# Side-chain replacements in a nanobody against a DUF4406 domain-containing protein

The target was a DUF4406 domain-containing protein: MSKTIFISQPMGGLSDEQVLQERTAAISKAKALLGEDVAPLETFFDDFGPAAKPLDYLARSIEFLAKADVAIFAPGWKNARGCRIEHQCAEDYGIPVMEV

The starting binder was a nanobody (VHH): EVQLVESGGGLVQPGGSLRLSCAASGFVFKRSIMSWVRQAPGKGLEWIGRIQSKGTTYYNPSLKSLVTISRDNSKNTLYLQMNSLRAEDTATYYCAKRKLLFSSYDPDDEKLYWGQGTTVTVSS

Predicted starting complex, target first:
């Protein structure tokens, strides 16, 4: 059975292609370090309407974090506000953290 | 690299219909939220509407009865159907792509990608 992982990655200043490449790299590193198959949570949010606020996105992100066996933090996460909040939540609520 | 190329503009008589296309490449179109925007001569940008990756649409209320946005994910193409055109619909029409949103989205980094536009002239 694979580990369910939550990917927290910076997105600022990056193209969609760069974001997807870094996500793939983070998944590969997590698999290598855990020594087993991983199942990334599907955290692409494409169903929010135009009235949604940034906090709505973060709230849903935290719901997904709660489902993870391990939370994976990609390089540069300390410089991204959303990643820092997710990291604090993982630490304070006992989700194992892996910084790759 | 993201490319958006609008087409289908031209001269049309009042009351007529027109279908604009936006050919997309360089990104995962089927996961993208896409929008149509227009700019009449000498005016600011006016939002027409958007379509979510799975097809849900949202429209500017003042234009809702005149336009329909659709997408064909197999052809990487966004469409704008316009009916009952009026002189005030004369504008350059642009498609736009929103950055993909993942769990770690930071709204201060919001970015849109724009096409070159296609011109629609409604004249009797």
């Amino acid at each position: 059975m694979s580990k369910t992982i939550f990917i927290s990655q910076p997105m600022g200043g990056l193209s969609d292609e760069q974001v997807l490449q870094e996500r793939t790299a983070a998944i590969s590193k997590a698999k290598a370090l855990l020594g087993e198959d991983v199942a990334p949570l599907e955290t692409f949010f494409d169903d929010f309407g135009p009235a949604a606020k940034p906090l709505d996105y973060l709230a849903r992100s935290i719901e997904f974090l709660a489902k993870a066996d391990v939370a994976i933090f990609a390089p540069g996460w300390k410089n991204a506000r959303g990643c820092r909040i997710e990291h604090q939540c993982a630490e304070d609520y006992g989700i194992p953290v892996m910084e790759v | 690299e993201v490319q958006l190329v609008e087409s289908g503009g031209g001269l049309v008589q009042p009351g007529g219909s027109l279908r604009l296309s936006c050919a997309a490449s360089g990104f995962v179109f089927k996961r993208s939220i896409m929008s149509w925007v227009r700019q009449a001569p000498g005016k600011g940008l006016e939002w027409i509407g958007r379509i979510q990756s799975k097809g849900t649409t949202y429209y500017n209320p003042s234009l809702k009865s005149l336009v329909t946005i659709s997408r064909d994910n197999s052809k990487n193409t966004l469409y704008l159907q316009m009916n009952s055109l009026r002189a005030e619909d004369t504008a350059t029409y642009y498609c736009a792509k929103r950055k993909l949103l993942f769990s770690s989205y930071d709204p201060d980094d919001e970015k849109l990608y724009w096409g070159q536009g296609t011109t629609v002239t409604v004249s009797s």

The site on the target included loop residues Q9, M11, G12 and T43 to P50, helical residues such as D16, L20, Y57, R81 and E86, and the strand from F6 to S8. The nanobody reached it mainly through CDR3, with support from CDR1 and CDR2. Numbering is sequential along each chain and follows no antibody scheme.

All structures and binding outcomes here were computed predictions, not laboratory measurements. Each variant was made from the best design so far, called the parent.

## 1. D108I

In the parent's CDR3, D108 formed a salt bridge with target R81. Predicted affinity was lower with isoleucine, and the parent stayed. The variant could not be placed reliably, but a hydrocarbon side chain cannot pair with arginine's charge, which may explain the loss.

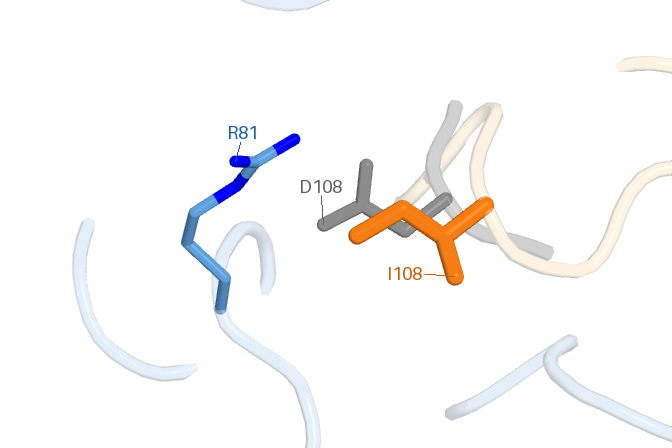
D108I beside target R81, with the old side chain gray, the new one orange and target residues blue. Each close-up shows one of several predicted models, with close polar atoms joined by dashes; the discussion ignores those that don't recur across predictions.

## 2. R31Y+Y58D+L100R+P107F

These replacements spanned all three CDRs. Binder R31 had rested on target F44, Y58 on target G49 and P50, L100 on target D16, L20 and F44, and P107 on target P54. The variant underperformed in silico and was dropped. Its binding geometry was uncertain, and no single replacement could be blamed.

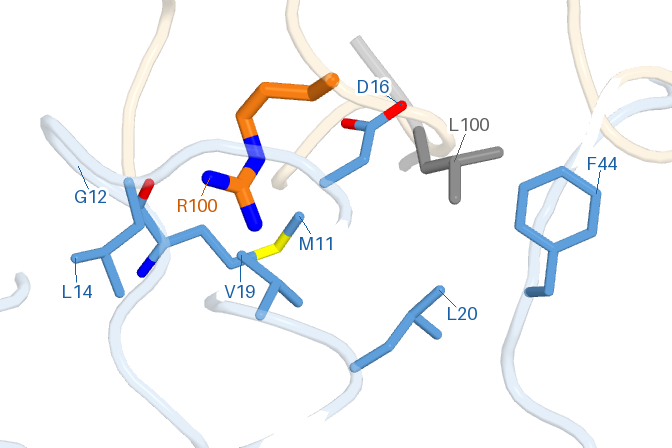
L100R laid onto the parent's pose, near target D16, L20 and F44.

## 3. Y105I

The ring of CDR3 residue Y105 lay against target Y57. Isoleucine brought a predicted loss, leaving the parent in place. No dependable pose emerged, though a short, branched side chain plausibly covered the target's tyrosine less well than a ring.

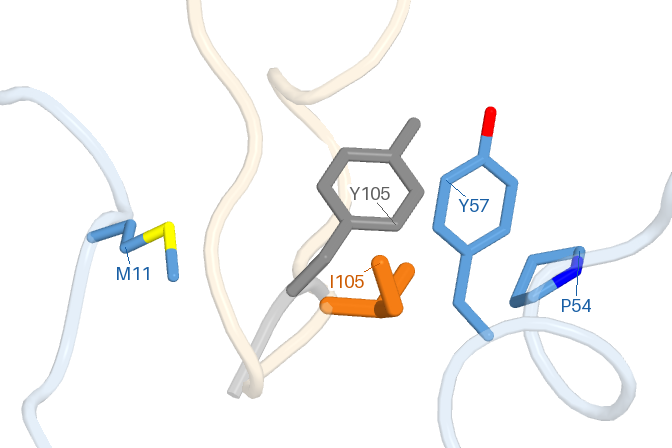
Y105I with target M11, P54 and Y57.

## 4. F102N

F102 in CDR3 sat among target M11, V19, L20, R23 and F44. With asparagine, predicted affinity was far higher, and this variant became the parent.

N102 still touched target M11 and F44 and added a hydrogen bond to the backbone of target Q9. Elsewhere, binder R31 gained a salt bridge to target D46, and binder S103 a hydrogen bond to target E86, while a few packing contacts disappeared. The smaller, polar residue may have let this version of the loop settle more comfortably.

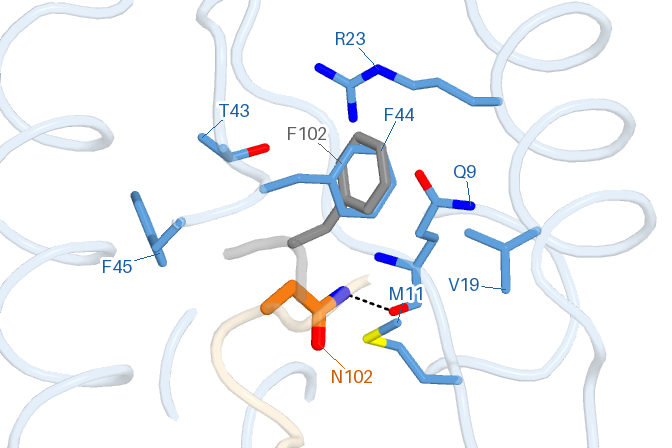
F102N among target Q9, M11, V19, R23 and F44.

## 5. R31L

In the new parent, R31 of CDR1 made salt bridges with target E42 and D46. Leucine caused a large predicted loss and was not kept. It only grazed target D46, and binder S53 stopped packing against that residue. This acidic patch probably favored a long, positively charged partner.

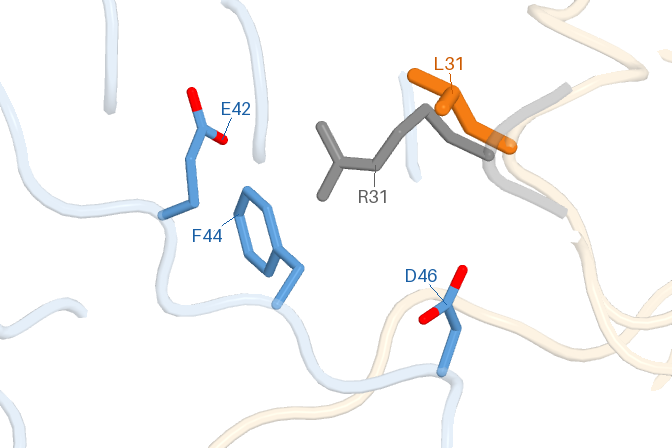
R31L near target E42, F44 and D46.

## 6. S53T+L100F+S103D+Y113R

Binder S53 in CDR2 had hydrogen-bonded to target D46. In CDR3, L100 and Y113 both contacted target D16, and S103 hydrogen-bonded to target E86. The combination underperformed the parent by a wide margin in silico and was set aside. No trustworthy pose resulted. An aspartate near target E86 could have been repelled, but that replacement was not tested alone.

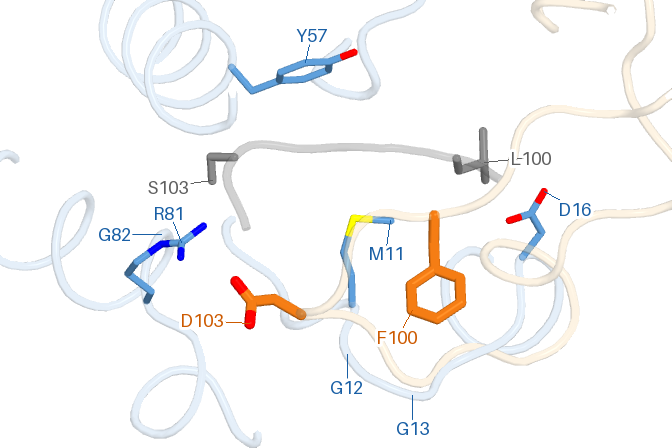
S103D+L100F laid onto the parent's pose, with target M11, D16, Y57 and R81.

## 7. L101M

L101 in CDR3 paired backbone to backbone with target F45 and leaned on target Y57. Methionine gave a predicted gain and was carried forward. M101 kept both interactions, so the contacts did not explain the improvement. Its flexible, unbranched chain may simply have fitted better.

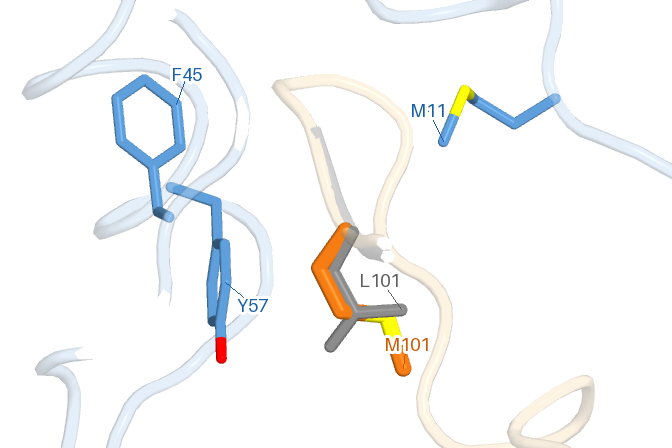
L101M with target M11, F45 and Y57.

## 8. N102F

This replacement restored phenylalanine where binder N102 had touched target M11 and hydrogen-bonded to the backbone of target Q9. Predicted affinity was much lower, so asparagine stayed. The variant had no reliable pose, but the result agreed with variant 4: in this loop sequence, the bulky ring seemed hard to accommodate.

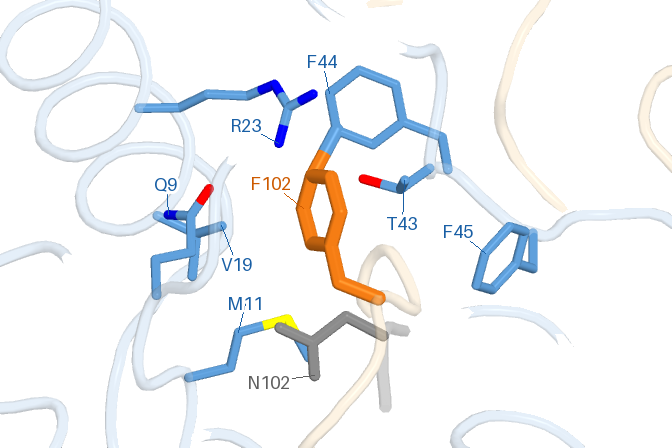
N102F among target Q9, M11, V19, R23 and F44.

## 9. S104G

S104 in CDR3 hydrogen-bonded to the backbone of target G82. The glycine variant underperformed in silico, and the parent was retained. G104 made no persistent contact, and binder N102 lost its bond to target Q9, suggesting that serine had helped hold the nearby asparagine in position.

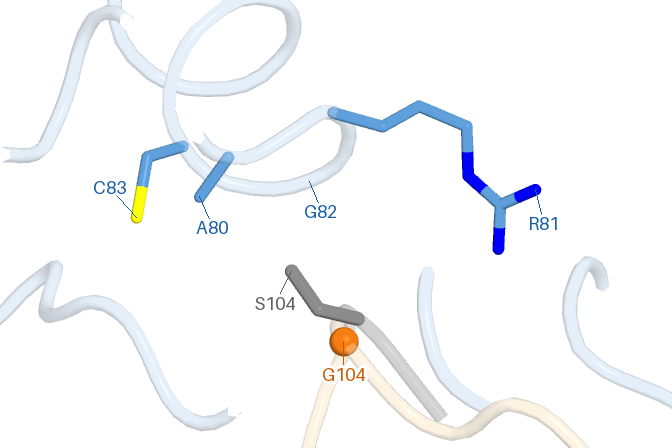
S104G beside target A80, R81, G82 and C83.

## 10. R31N+K99L+N102F+S103G

In the parent, R31 engaged target F44 and D46, and K99 bonded to the backbone of target M11 and L14. Binder N102 contacted target Q9 and M11, and binder S103 met target L58 and E86. A large predicted loss followed, and the variant was discarded. Its placement was uncertain. N102F had been costly alone in this parent, so the effects of the other replacements could not be separated.

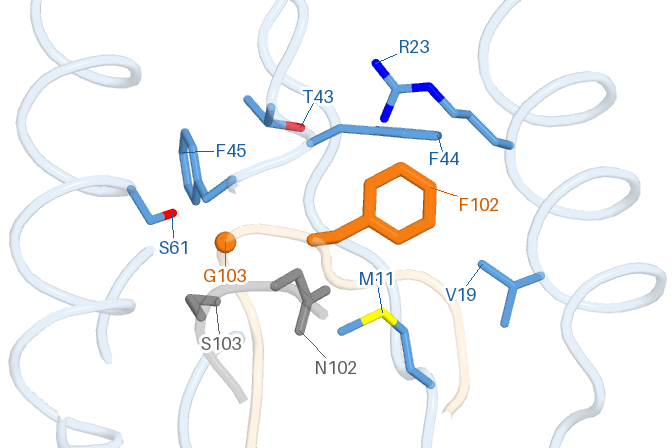
N102F+S103G with target M11, R23, T43, F44 and S61.

## 11. R31V

Binder R31 formed a salt bridge with target D46 and a hydrogen bond to the backbone of target F44. Valine left predicted affinity far lower, and arginine stayed. V31 scarcely reached target D46. As with leucine, the likely cost was the loss of both charge and reach.

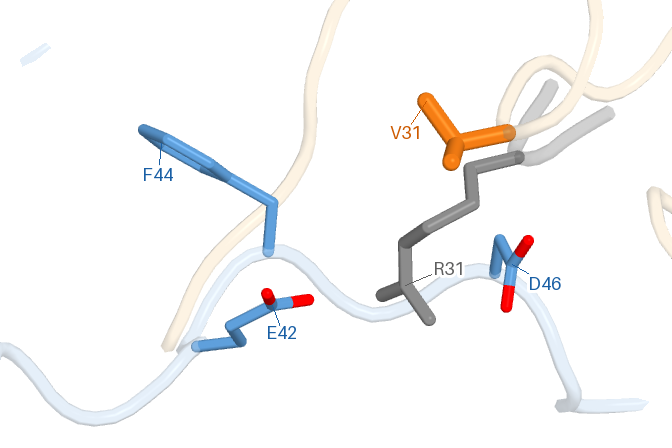
R31V near target E42, F44 and D46.

## 12. K99P

K99 in CDR3 hydrogen-bonded to the backbone of target M11 and L14. Predicted affinity was essentially unchanged with proline, and the parent was kept. P99 merely brushed target D16. Either the lysine's bonds contributed little, or proline's rigidity made up for them.

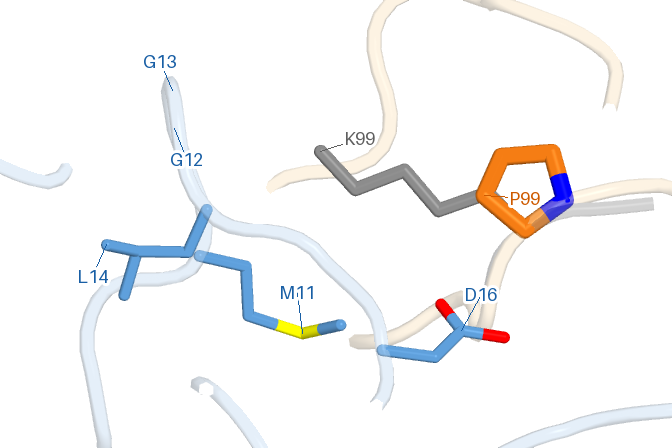
K99P beside target M11, L14 and D16.

## 13. K99P+N102F+S104G+Y113T

All of these replacements lay in CDR3. K99 had bonded to target M11 and L14, N102 to target Q9, S104 to target G82, and Y113 to target D16, in each case through the target's backbone. The variant outperformed the parent in silico and took its place.

The pose shifted. Binder F102 nestled among target M11, V19, L20, R23 and F44, and the backbone of G104 bonded to target E86. Between them, binder S103 traded target L58 and E86 for packing against target F6 and hydrogen bonds to the backbone of target I7 and Q9. Binder P99 hardly touched the target, and T113 had no lasting contact.

Individually, N102F and S104G had been predicted losses and K99P neutral, while Y113T was never tried alone. Glycine may have allowed a loop shape that made room for the ring, but the gain could be credited only to the combination.

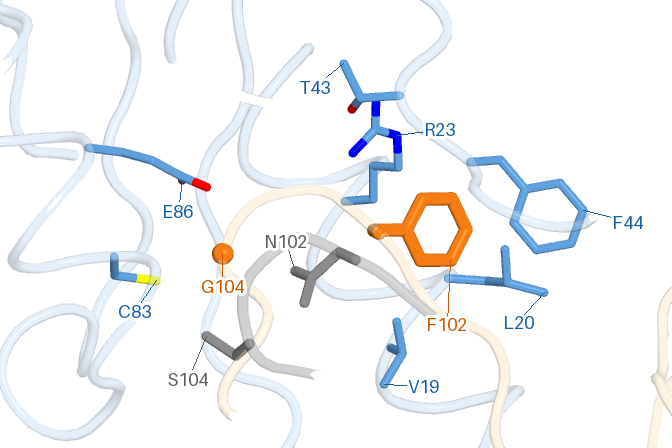
N102F+S104G with target V19, L20, R23, F44 and E86.

## 14. R31E+R50K+P99M+G104R

Binder R31 now lay against target F44, and R50 of CDR2 bonded to the backbone of target F48 and G49. Binder P99 grazed target D16, while G104 bonded to target E86. Predicted affinity was much lower, and the parent stood. No credible pose was obtained. Glutamate near the target's acidic patch and a bulky arginine in place of glycine were both plausible causes.

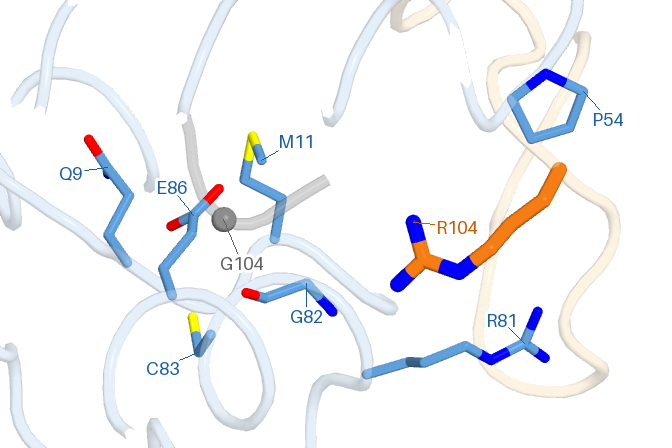
G104R laid onto the parent's pose, near target Q9, R81, G82 and E86.

## 15. V28I+R31Y+Q52N+M101L

In CDR1, V28 lightly touched target L20 and R31 rested on target F44. Binder Q52 bonded to the backbone of target D46 and F48, and binder M101 to that of target F45. The result was a predicted loss, and nothing was carried forward.

Binder I28 and Y31 made only glancing contacts, while L101 kept the backbone pairing. The shorter N52 reached target D46 but no longer F48, and binder R50 lost its hold on target G49 and P50. New contacts, including a salt bridge from binder K54 to target D46, apparently did not compensate.

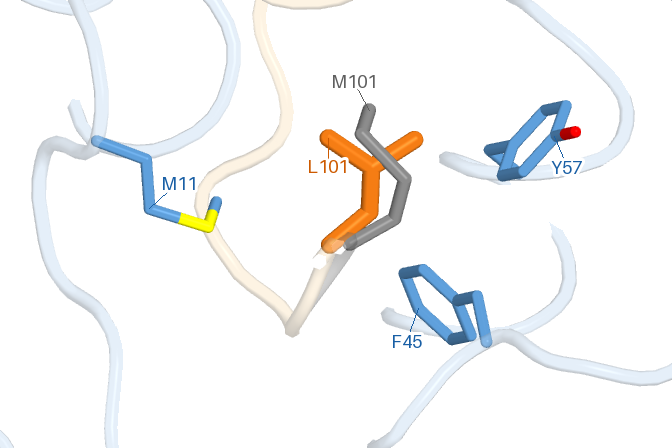
M101L with target M11, F45 and Y57.

## 16. P107D

P107 in CDR3 sat against target P54 and R81. The aspartate variant underperformed heavily in silico and was not adopted. D107 still touched target P54 and even formed a salt bridge with target R81. However, backbone pairings from binder S103 to target Q9 and from binder Y105 to target G82 disappeared. Proline probably maintained a loop shape worth more than the added charge pair.

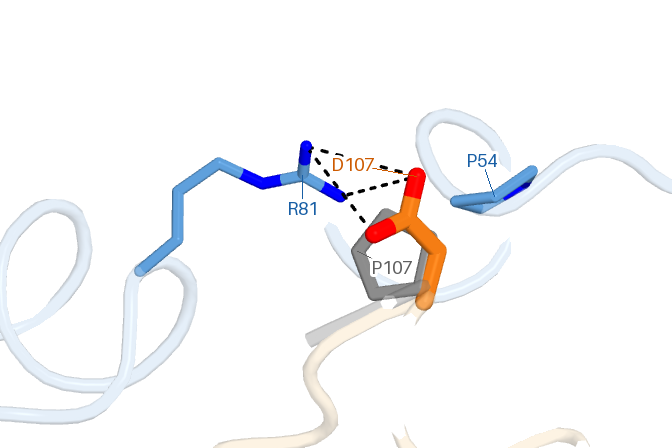
P107D beside target P54 and R81.

## The best design

Variant 13 ranked highest overall: EVQLVESGGGLVQPGGSLRLSCAASGFVFKRSIMSWVRQAPGKGLEWIGRIQSKGTTYYNPSLKSLVTISRDNSKNTLYLQMNSLRAEDTATYYCAKRPLMFSGYDPDDEKLTWGQGTTVTVSS

It differed from the start by K99P+L101M+S104G+Y113T, with position 102 back at phenylalanine. Its predicted affinity was far higher than the starting design's, and its interface was modelled with confidence.

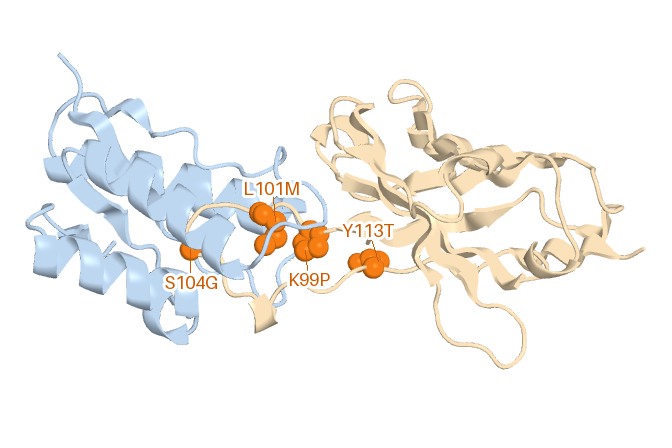
The final complex, with the target pale blue, the binder pale orange and side chains that differ from the start as orange spheres.

## What this target wants from a binder

The predictions favored a CDR3 that combined hydrophobic packing with hydrogen bonds to the target's backbone. In the best design, binder L100 and F102 covered the patch around target L20 and F44, while M101, S103 and Y105 paired with the target's main chain. Methionine was preferred to leucine at binder position 101, tyrosine to isoleucine at 105, and proline to aspartate at 107. At 108, an acidic side chain suited target R81.

Binder positions 102 and 104 depended on context. Asparagine was favored at 102 while serine occupied 104, and phenylalanine came out ahead only alongside P99, G104 and T113. Outside CDR3, the predictions favored arginine at binder position 31, and the best design kept the polar CDR2 residues R50, Q52 and S53 against the target's D46 to P50 loop.

The changes to avoid, by these predictions, were aliphatic residues at binder position 31, removal of the charge at 108, and a new salt bridge gained at the expense of CDR3's backbone pairing.